The target is a NUDIX domain-containing protein from a Candidatus Saccharibacteria bacterium. The binding site lies mostly on a helical stretch near the end of the chain and its neighbouring loops, where greasy side chains sit among charged ones.

Target sequence: MVERQQVRLAVYIIFRNQEGKILFIRRHNTGWKDGEYTLPAGHVDPGETAISACIHESFEEVCLKIKPEDLRLINTTQYQKPDASEPNYINLYFECLDYEGSPRIGEPEKCDDLIWVGTNEFHTIPIIDSVLLSLKAALNNIPYSSIGFKNK

The starting design is a helical minibinder of 64 residues: QQNIDAKLILDVFKDSFLRKVKDMKDKEIVKKIFEKMYKEVEEIIKKGDYNFDEIMEKLDEFLQ

Predicted complex (target, then binder):
């Protein structure tokens, strides 16, 4: 009997400053893609919504307070990692239209840099390739992406 | 839809390439490498039997 696909859920949050630059953080000492940049992000824990995950991850990782009404889901990415022992993901990319505070590193044991990057400057830093693909899809109004599957 | 996906994959490939070669001084060599690699990636995408991670792995292999 073929079991149904199981996945983990994660949220990614796109913050813009007044110049339209996007907030990135660099992974550090996490065991995966360390030294590469990603968006503020986190798993959706059992029993919580994706919106709830966005709110607490934004505060925990980058010290920004956000409200549910300021989040807009703009891309969903179905992601299959190359290592078959790793779980598959549904990654939810939200844009955040407004926030309180100035971004700071909130979890310095797992993050060692925080920067604003213009959309024409993505090539200047090592952004995780799958995150960059999904981000570009989101910025081009493409609501669904898949990564790690064969295109047919 | 498929043309849009191809454009995004090629755009990510270009960003990653530019980052990895930004310290190379011979711009004519860099241009030739890019044109060759870009053409190879386009052919892989046109065949339709690929995934994104395989394409990005080819970039790493070629630039070694």
């Amino acid at each position: 009997m073929v079991e149904r696909q199981q996945v983990r859920l994660a949220v990614y949050i796109i913050f813009r400053n007044q110049e339209g630059k996007i907030l990135f953080i660099r992974r550090h000492n996490t065991g995966w893609k360390d030294g590469e940049y990603t968006l503020p992000a986190g798993h959706v824990d059992p029993g919580e919504t994706a919106i709830s995950a966005c709110i607490h991850e934004s505060f925990e990782e980058v010290c920004l307070k956000i409200k549910p009404e300021d989040l807009r889901l703009i891309n969903t990415t179905q992601y299959q990692k190359p290592d078959a022992s790793e779980p598959n993901y549904i990654n939810l990319y939200f844009e955040c239209l407004d926030y309180e505070g100035s971004p700071r590193i909130g979890e310095p044991e797992k993050c060692d840099d925080l920067i604003w990057v213009g959309t024409n400057e993505f090539h200047t830093i090592p952004i995780i390739d799958s995150v960059l693909l999904s981000l570009k899809a989101a910025l081009n109004n493409i609501p669904y992406s898949s990564i790690g599957f064969k295109n047919k | 839809q498929q043309n849009i996906d191809a454009k995004l994959i090629l755009d990510v490939f270009k960003d990653s390439f530019l980052r990895k070669v930004k310290d190379m001084k011979d711009k004519e060599i860099v241009k030739k490498i890019f044109e060759k690699m870009y053409k190879e990636v386009e052919e892989i995408i046109k065949k339709g039997d690929y995934n994104f991670d395989e394409i990005m792995e080819k970039l790493d292999e070629f630039l070694q």

Its first helix lies along the target's Leu132, Leu133 and Lys136, while its third meets Asp129 and Ile147. Replacements are always in the binder, and residues numbered above 64 belong to the target. Each trial is compared with the parent sequence, the best design so far. All structures and effects on binding are computed predictions, not measurements.

## Trial 1: positions 9, 51 and 56

Should we avoid leucine in place of Ile9, aspartate in place of Asn51 and glutamine in place of Met56?

Result: Yes, predicted binding drops sharply. In the parent sequence, these residues rest against the target's Leu133, Gly148 and Asp129, respectively. The variant cannot be placed reliably, so the responsible replacement is unknown.

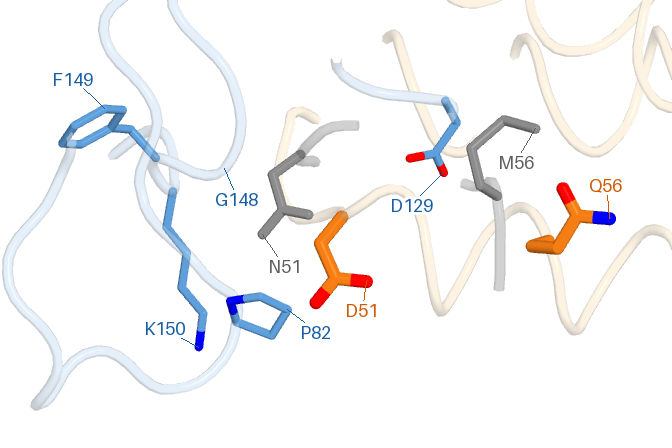
Aspartate in place of Asn51 and glutamine in place of Met56 near target Asp129 and Gly148, with old side chains gray, new ones orange and target residues blue. Each close-up shows one of several predicted models, with close polar atoms joined by dashes; the discussion ignores those that don't recur across predictions.

## Trial 2: position 50

With aspartate in place of Tyr50, does the binder hold on more or less avidly?

Result: About equally, by prediction. The tyrosine only grazes the target's tail, whereas aspartate hydrogen-bonds to the backbone of Ile147 and Gly148 and forms a salt bridge with Lys152. The cost of taking these polar groups out of water may offset the gain. Tyr50 stays.

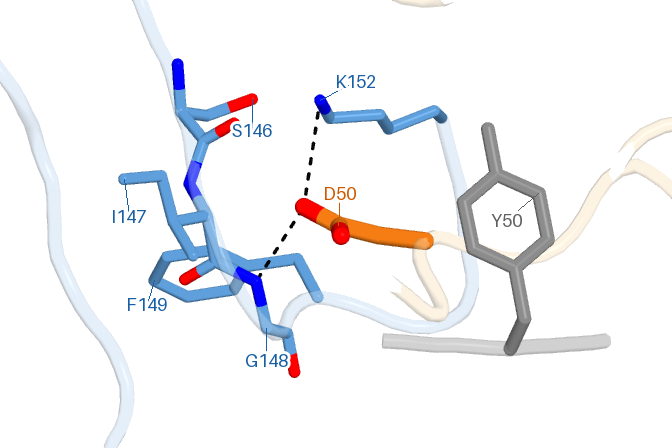
Aspartate in place of Tyr50 near target Ile147, Gly148 and Lys152, with the old binder overlaid on the new pose.

## Trial 3: positions 4, 15 and 18

Up, down or flat: where does binding go with phenylalanine in place of Ile4, asparagine in place of Asp15 and lysine in place of Leu18?

Result: Flat, as modelled. Phe4 keeps the contact with target Ile142, and Lys18 leans on His123. Asn15 gives up the salt bridge to Lys136 but hydrogen-bonds to the His123 backbone, possibly an even trade. None is kept.

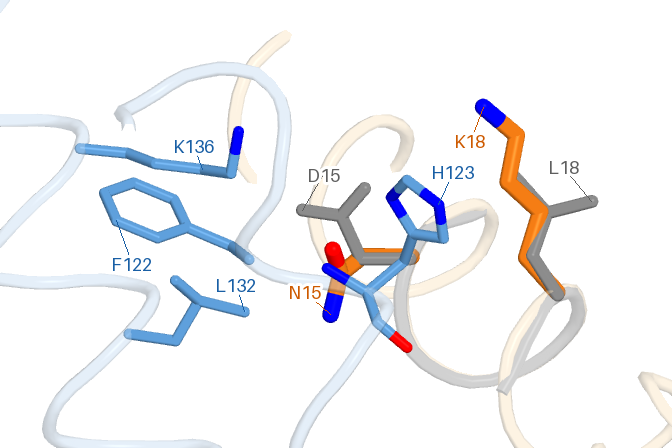
Asparagine in place of Asp15 and lysine in place of Leu18, with target Phe122, His123, Leu132 and Lys136.

## Trial 4: position 8

Would isoleucine in place of Leu8 make the binder better?

Result: Probably not; predicted binding looks unchanged. Both isomers nestle against the target's Lys136, Ala137 and Ile142, suggesting that this patch accepts either greasy shape. Leu8 stays.

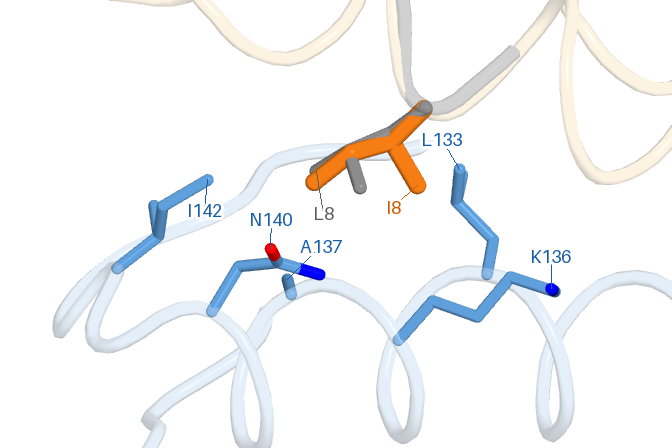
Isoleucine in place of Leu8 beside target Lys136, Ala137 and Ile142.

## Trial 5: position 16

Consider lysine in place of Ser16. Does it raise, lower or preserve binding?

Result: It raises predicted binding. Serine hardly reaches the target's Asp129, while the long, positive lysine lies against it and forms a salt bridge. That pairing likely explains the gain, even though the binder's Asp60 now sits near the same negative charge. This variant becomes the parent sequence.

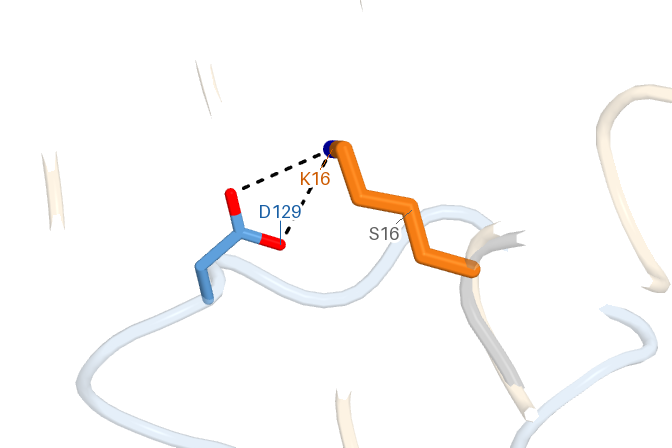
Lysine in place of Ser16 beside target Asp129.

## Trial 6: positions 8, 15 and 49

Is it best to pass on asparagine in place of Leu8, serine in place of Asp15 and serine in place of Asp49?

Result: Yes, modelled binding falls steeply, and no dependable pose emerges. The set removes a greasy contact on helix 1 and the acids that pair with target Lys136 and Lys152. Any of these losses could matter.

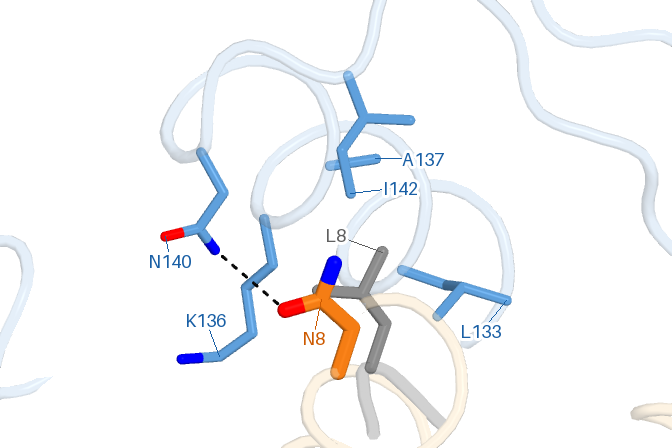
Asparagine in place of Leu8 near target Lys136, Ala137 and Ile142.

## Trial 7: position 1

Does asparagine in place of Gln1 bind more or less avidly than the parent sequence?

Result: About as avidly, in the prediction. The shorter side chain loses a hydrogen bond to the backbone of target Tyr144, so that bond at the chain's tip seems to contribute little. The parent sequence stands.

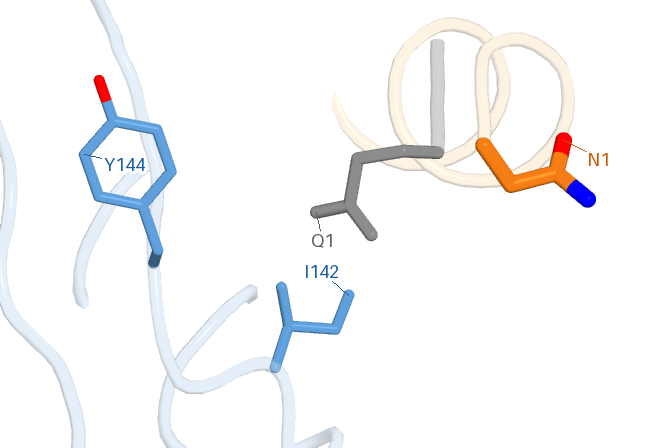
Asparagine in place of Gln1, with target Ile142 and Tyr144.

## Trial 8: positions 12, 50 and 56

Is binding up, down or flat with glycine in place of Val12, isoleucine in place of Tyr50 and tyrosine in place of Met56?

Result: Far down, by prediction, with no trustworthy pose. Val12 sits against the target's Leu132, Leu133 and Lys136. Glycine removes that side chain and tends to loosen helices, making it a plausible culprit, though losing Met56 beside Asp129, or Tyr50, may contribute.

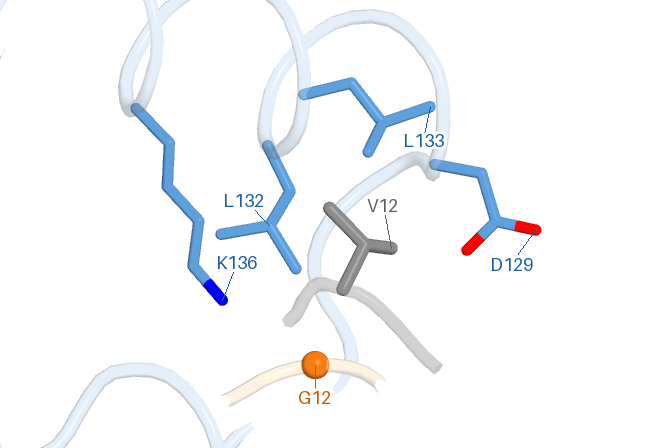
Glycine in place of Val12 near target Leu132, Leu133 and Lys136.

## Trial 9: positions 4, 19 and 41

Would leucine in place of Ile4, tyrosine in place of Arg19 and alanine in place of Val41 improve the binder?

Result: Probably, yes; predicted binding rises. Tyr19 covers the target's His123, Ile125 and Pro126, as arginine does, and adds Thr124. A flat ring may suit this loop, and the binder's Lys16 also gains a hydrogen bond to the Ile127 backbone. Leu4 still touches Ile142, and position 41 stays off the interface. The credit cannot be divided, and all three enter the parent sequence.

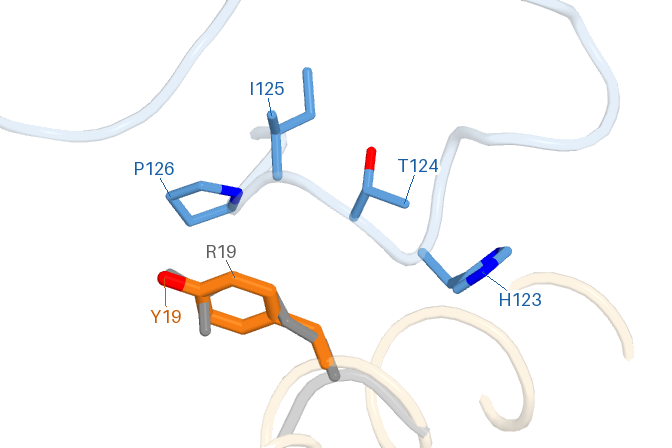
Tyrosine in place of Arg19 beside target His123, Thr124, Ile125 and Pro126.

## Trial 10: positions 2, 8 and 9

Take valine in place of Gln2, glycine in place of Leu8 and leucine in place of Ile9. Do they raise, lower or preserve binding?

Result: They lower predicted binding greatly. Gly8 loses leucine's hold on target Lys136, Ala137 and Ile142, and Leu9 only brushes Leu133. Val2 keeps the contact with Asn151, so the thinner packing at 8 and 9 is the likelier cause.

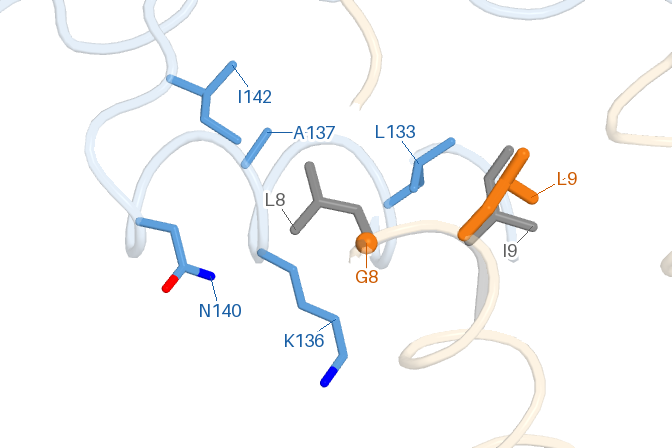
Glycine in place of Leu8 and leucine in place of Ile9, with target Leu133, Lys136, Ala137 and Ile142.

## Trial 11: positions 12, 49 and 52

Should threonine in place of Val12, alanine in place of Asp49 and valine in place of Phe52 be avoided?

Result: As a set, yes; computed binding drops sharply. Thr12 brings a hydroxyl to a greasy patch and retains only target Leu132. The smaller Val52 still meets Leu133 and Ile147 but no longer Asp129, and Ala49 loses a salt bridge to Lys150. These losses may add up.

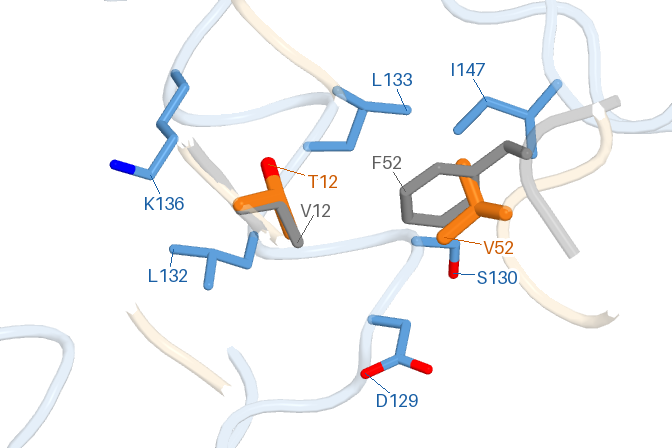
Threonine in place of Val12 and valine in place of Phe52, with target Asp129, Leu132, Leu133 and Ile147.

## Trial 12: positions 16, 48 and 50

Is binding more or less avid with threonine in place of Lys16, tyrosine in place of Gly48 and phenylalanine in place of Tyr50?

Result: Much less avid, as modelled. Short, uncharged threonine loses both the salt bridge to target Asp129 and the hydrogen bond to Ile127, consistent with trial 5. Phe50 also loses contact with Asn151, which Tyr48 merely skims.

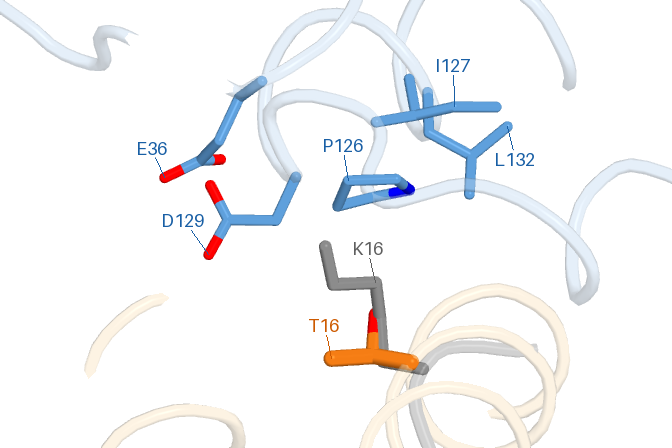
Threonine in place of Lys16, with target Ile127 and Asp129.

## Trial 13: position 18

Up, down or flat: what does phenylalanine in place of Leu18 do to binding?

Result: Flat, by prediction. Leucine rests on the target's His123, while the ring makes only glancing contact, suggesting a tolerant edge position. Leu18 stays.

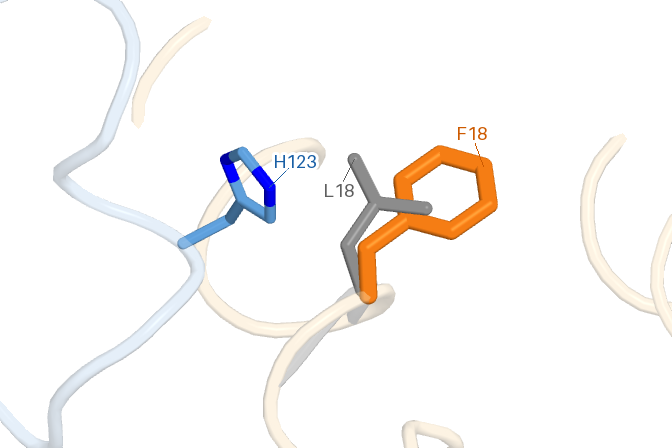
Phenylalanine in place of Leu18 beside target His123.

## Trial 14: positions 15, 16 and 52

Would leucine in place of Asp15, arginine in place of Lys16 and methionine in place of Phe52 help?

Result: Probably not; predicted binding looks far worse. Leu15 touches target Lys136 but cannot pair with its charge. Arg16 keeps the Asp129 salt bridge without the Ile127 hydrogen bond, and flexible Met52 makes none of the ring's contacts. Both helices lose interactions, so blame is uncertain.

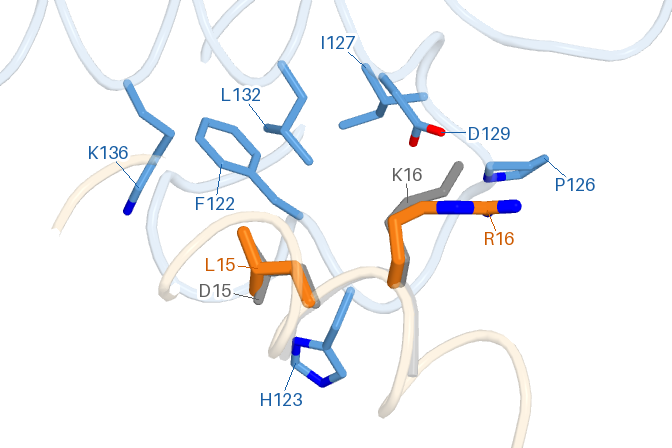
Leucine in place of Asp15 and arginine in place of Lys16, with target His123, Ile127, Asp129 and Lys136.

## Trial 15: positions 19, 50 and 56

Consider arginine in place of Tyr19, phenylalanine in place of Tyr50 and leucine in place of Met56. Is binding raised, lowered or preserved?

Result: Greatly lowered, in the prediction. Restoring Arg19 gives up target Thr124, and Lys16 loses its bond to Ile127. Phe50 loses a backbone hydrogen bond to Asn151, while Leu56 still meets Asp129. These modest changes do not fully explain so large a drop.

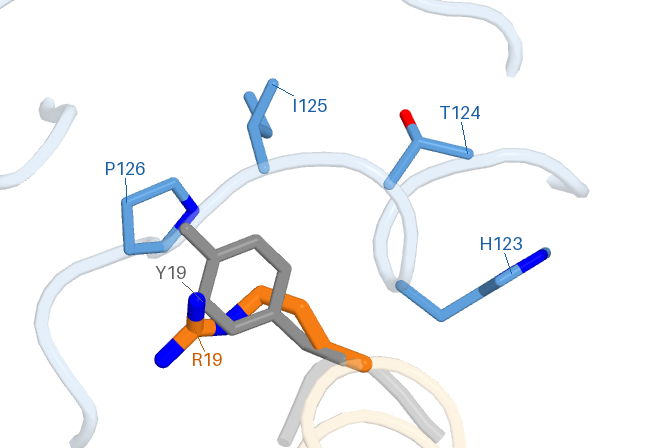
Arginine in place of Tyr19 beside target His123, Thr124, Ile125 and Pro126.

## Trial 16: positions 5, 48 and 51

Should we steer clear of leucine in place of Asp5, serine in place of Gly48 and tyrosine in place of Asn51?

Result: Yes, predicted binding drops. These positions touch the target lightly at most, before and after, so the contacts offer no clear reason.

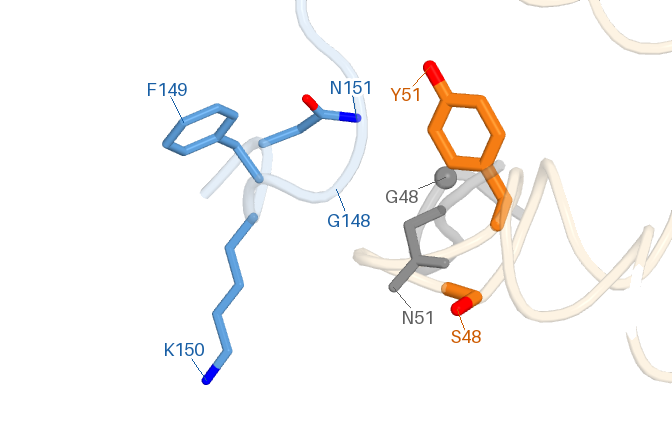
Serine in place of Gly48 and tyrosine in place of Asn51 near target Phe149, Lys150 and Asn151.

## Trial 17: positions 18, 50 and 52

Do glutamine in place of Leu18, asparagine in place of Tyr50 and asparagine in place of Phe52 give more or less avid binding?

Result: Less avid, as computed. Gln18 keeps target His123, but Asn50 lets go of Asn151. Asn52 retains only Leu133, and a small polar amide probably covers this surface less well than a ring.

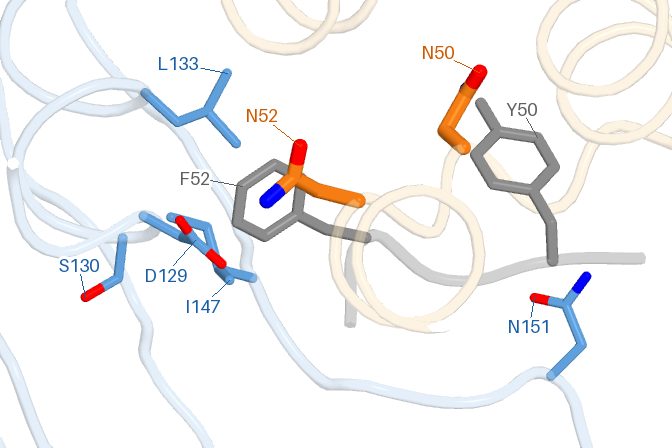
Asparagine in place of both Tyr50 and Phe52, with target Asp129, Leu133, Ile147 and Asn151.

## Trial 18: positions 5, 50 and 52

Does binding go up, down or stay flat with glutamate in place of Asp5, phenylalanine in place of Tyr50 and leucine in place of Phe52?

Result: Far down, by prediction. The binder shifts, and positions 50, 52 and 56 all lose their hold on the target, while Glu5 just grazes Ser146. The Phe52 ring may help seat helix 3, though this trial does not isolate it.

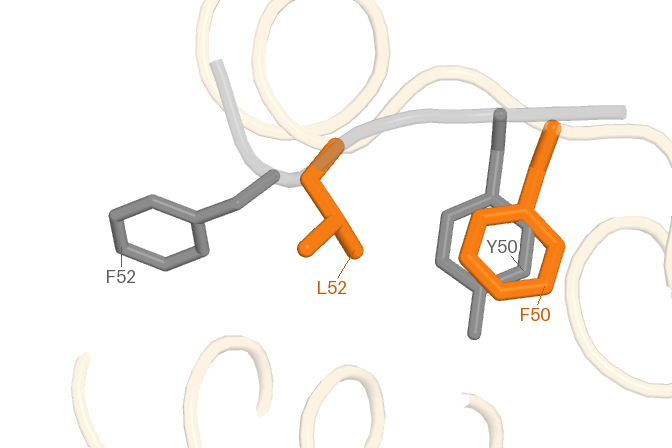
Phenylalanine in place of Tyr50 and leucine in place of Phe52, with the old binder overlaid on the new pose and no target residue near enough to draw.

## Trial 19: positions 1, 47 and 49

Would asparagine in place of Gln1, methionine in place of Lys47 and glycine in place of Asp49 make a better binder?

Result: Probably, yes; predicted binding improves. Neither Asn1 nor Met47 holds the target, and Gly49 gives up the salt bridge to Lys150. However, the binder's Tyr50 now settles against Gly148 and Lys150, perhaps because glycine lets the loop bend differently. No single replacement can be credited, and all three are kept.

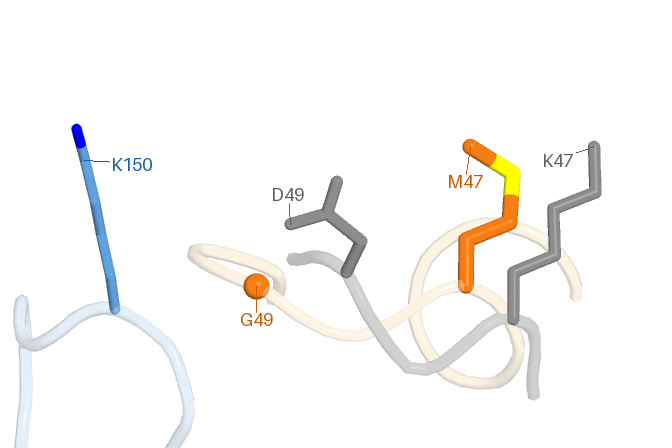
Methionine in place of Lys47 and glycine in place of Asp49, with target Lys150.

## What the target wants

The best design combines trials 5, 9 and 19, and is predicted to bind far better than the start, with a confidently modelled interface.

Final sequence: NQNLDAKLILDVFKDKFLYKVKDMKDKEIVKKIFEKMYKEAEEIIKMGGYNFDEIMEKLDEFLQ

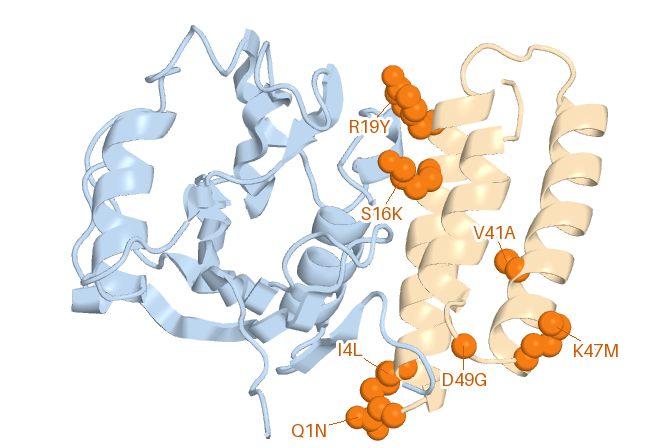
The final complex, with the target pale blue, the binder pale orange and side chains that differ from the start as orange spheres.

On helix 1, the predictions favor greasy side chains at 4, 8 and 12, facing the target's Ile142, Ala137, Leu132 and Leu133. The clearest single gain is lysine at 16, opposite target Asp129. The binder's Asp11 and Asp15 pair with Lys136, although a variant carrying Asn15 fares about as well. Tyr19 appears to suit the loop from His123 to Pro126.

Further along the binder, the predictions favor keeping Phe52 against target Leu133 and Ile147, Met56 beside Asp129, and Tyr50 next to a glycine at 49. Positions 1 and 18 look tolerant, and extra polar contacts to the target's tail do not necessarily help.

They disfavor glycine or polar residues at 8 and 12, a short neutral residue at 16, and giving up the ring at 52. Most of these warnings come from combined replacements, so they are less certain for any one position.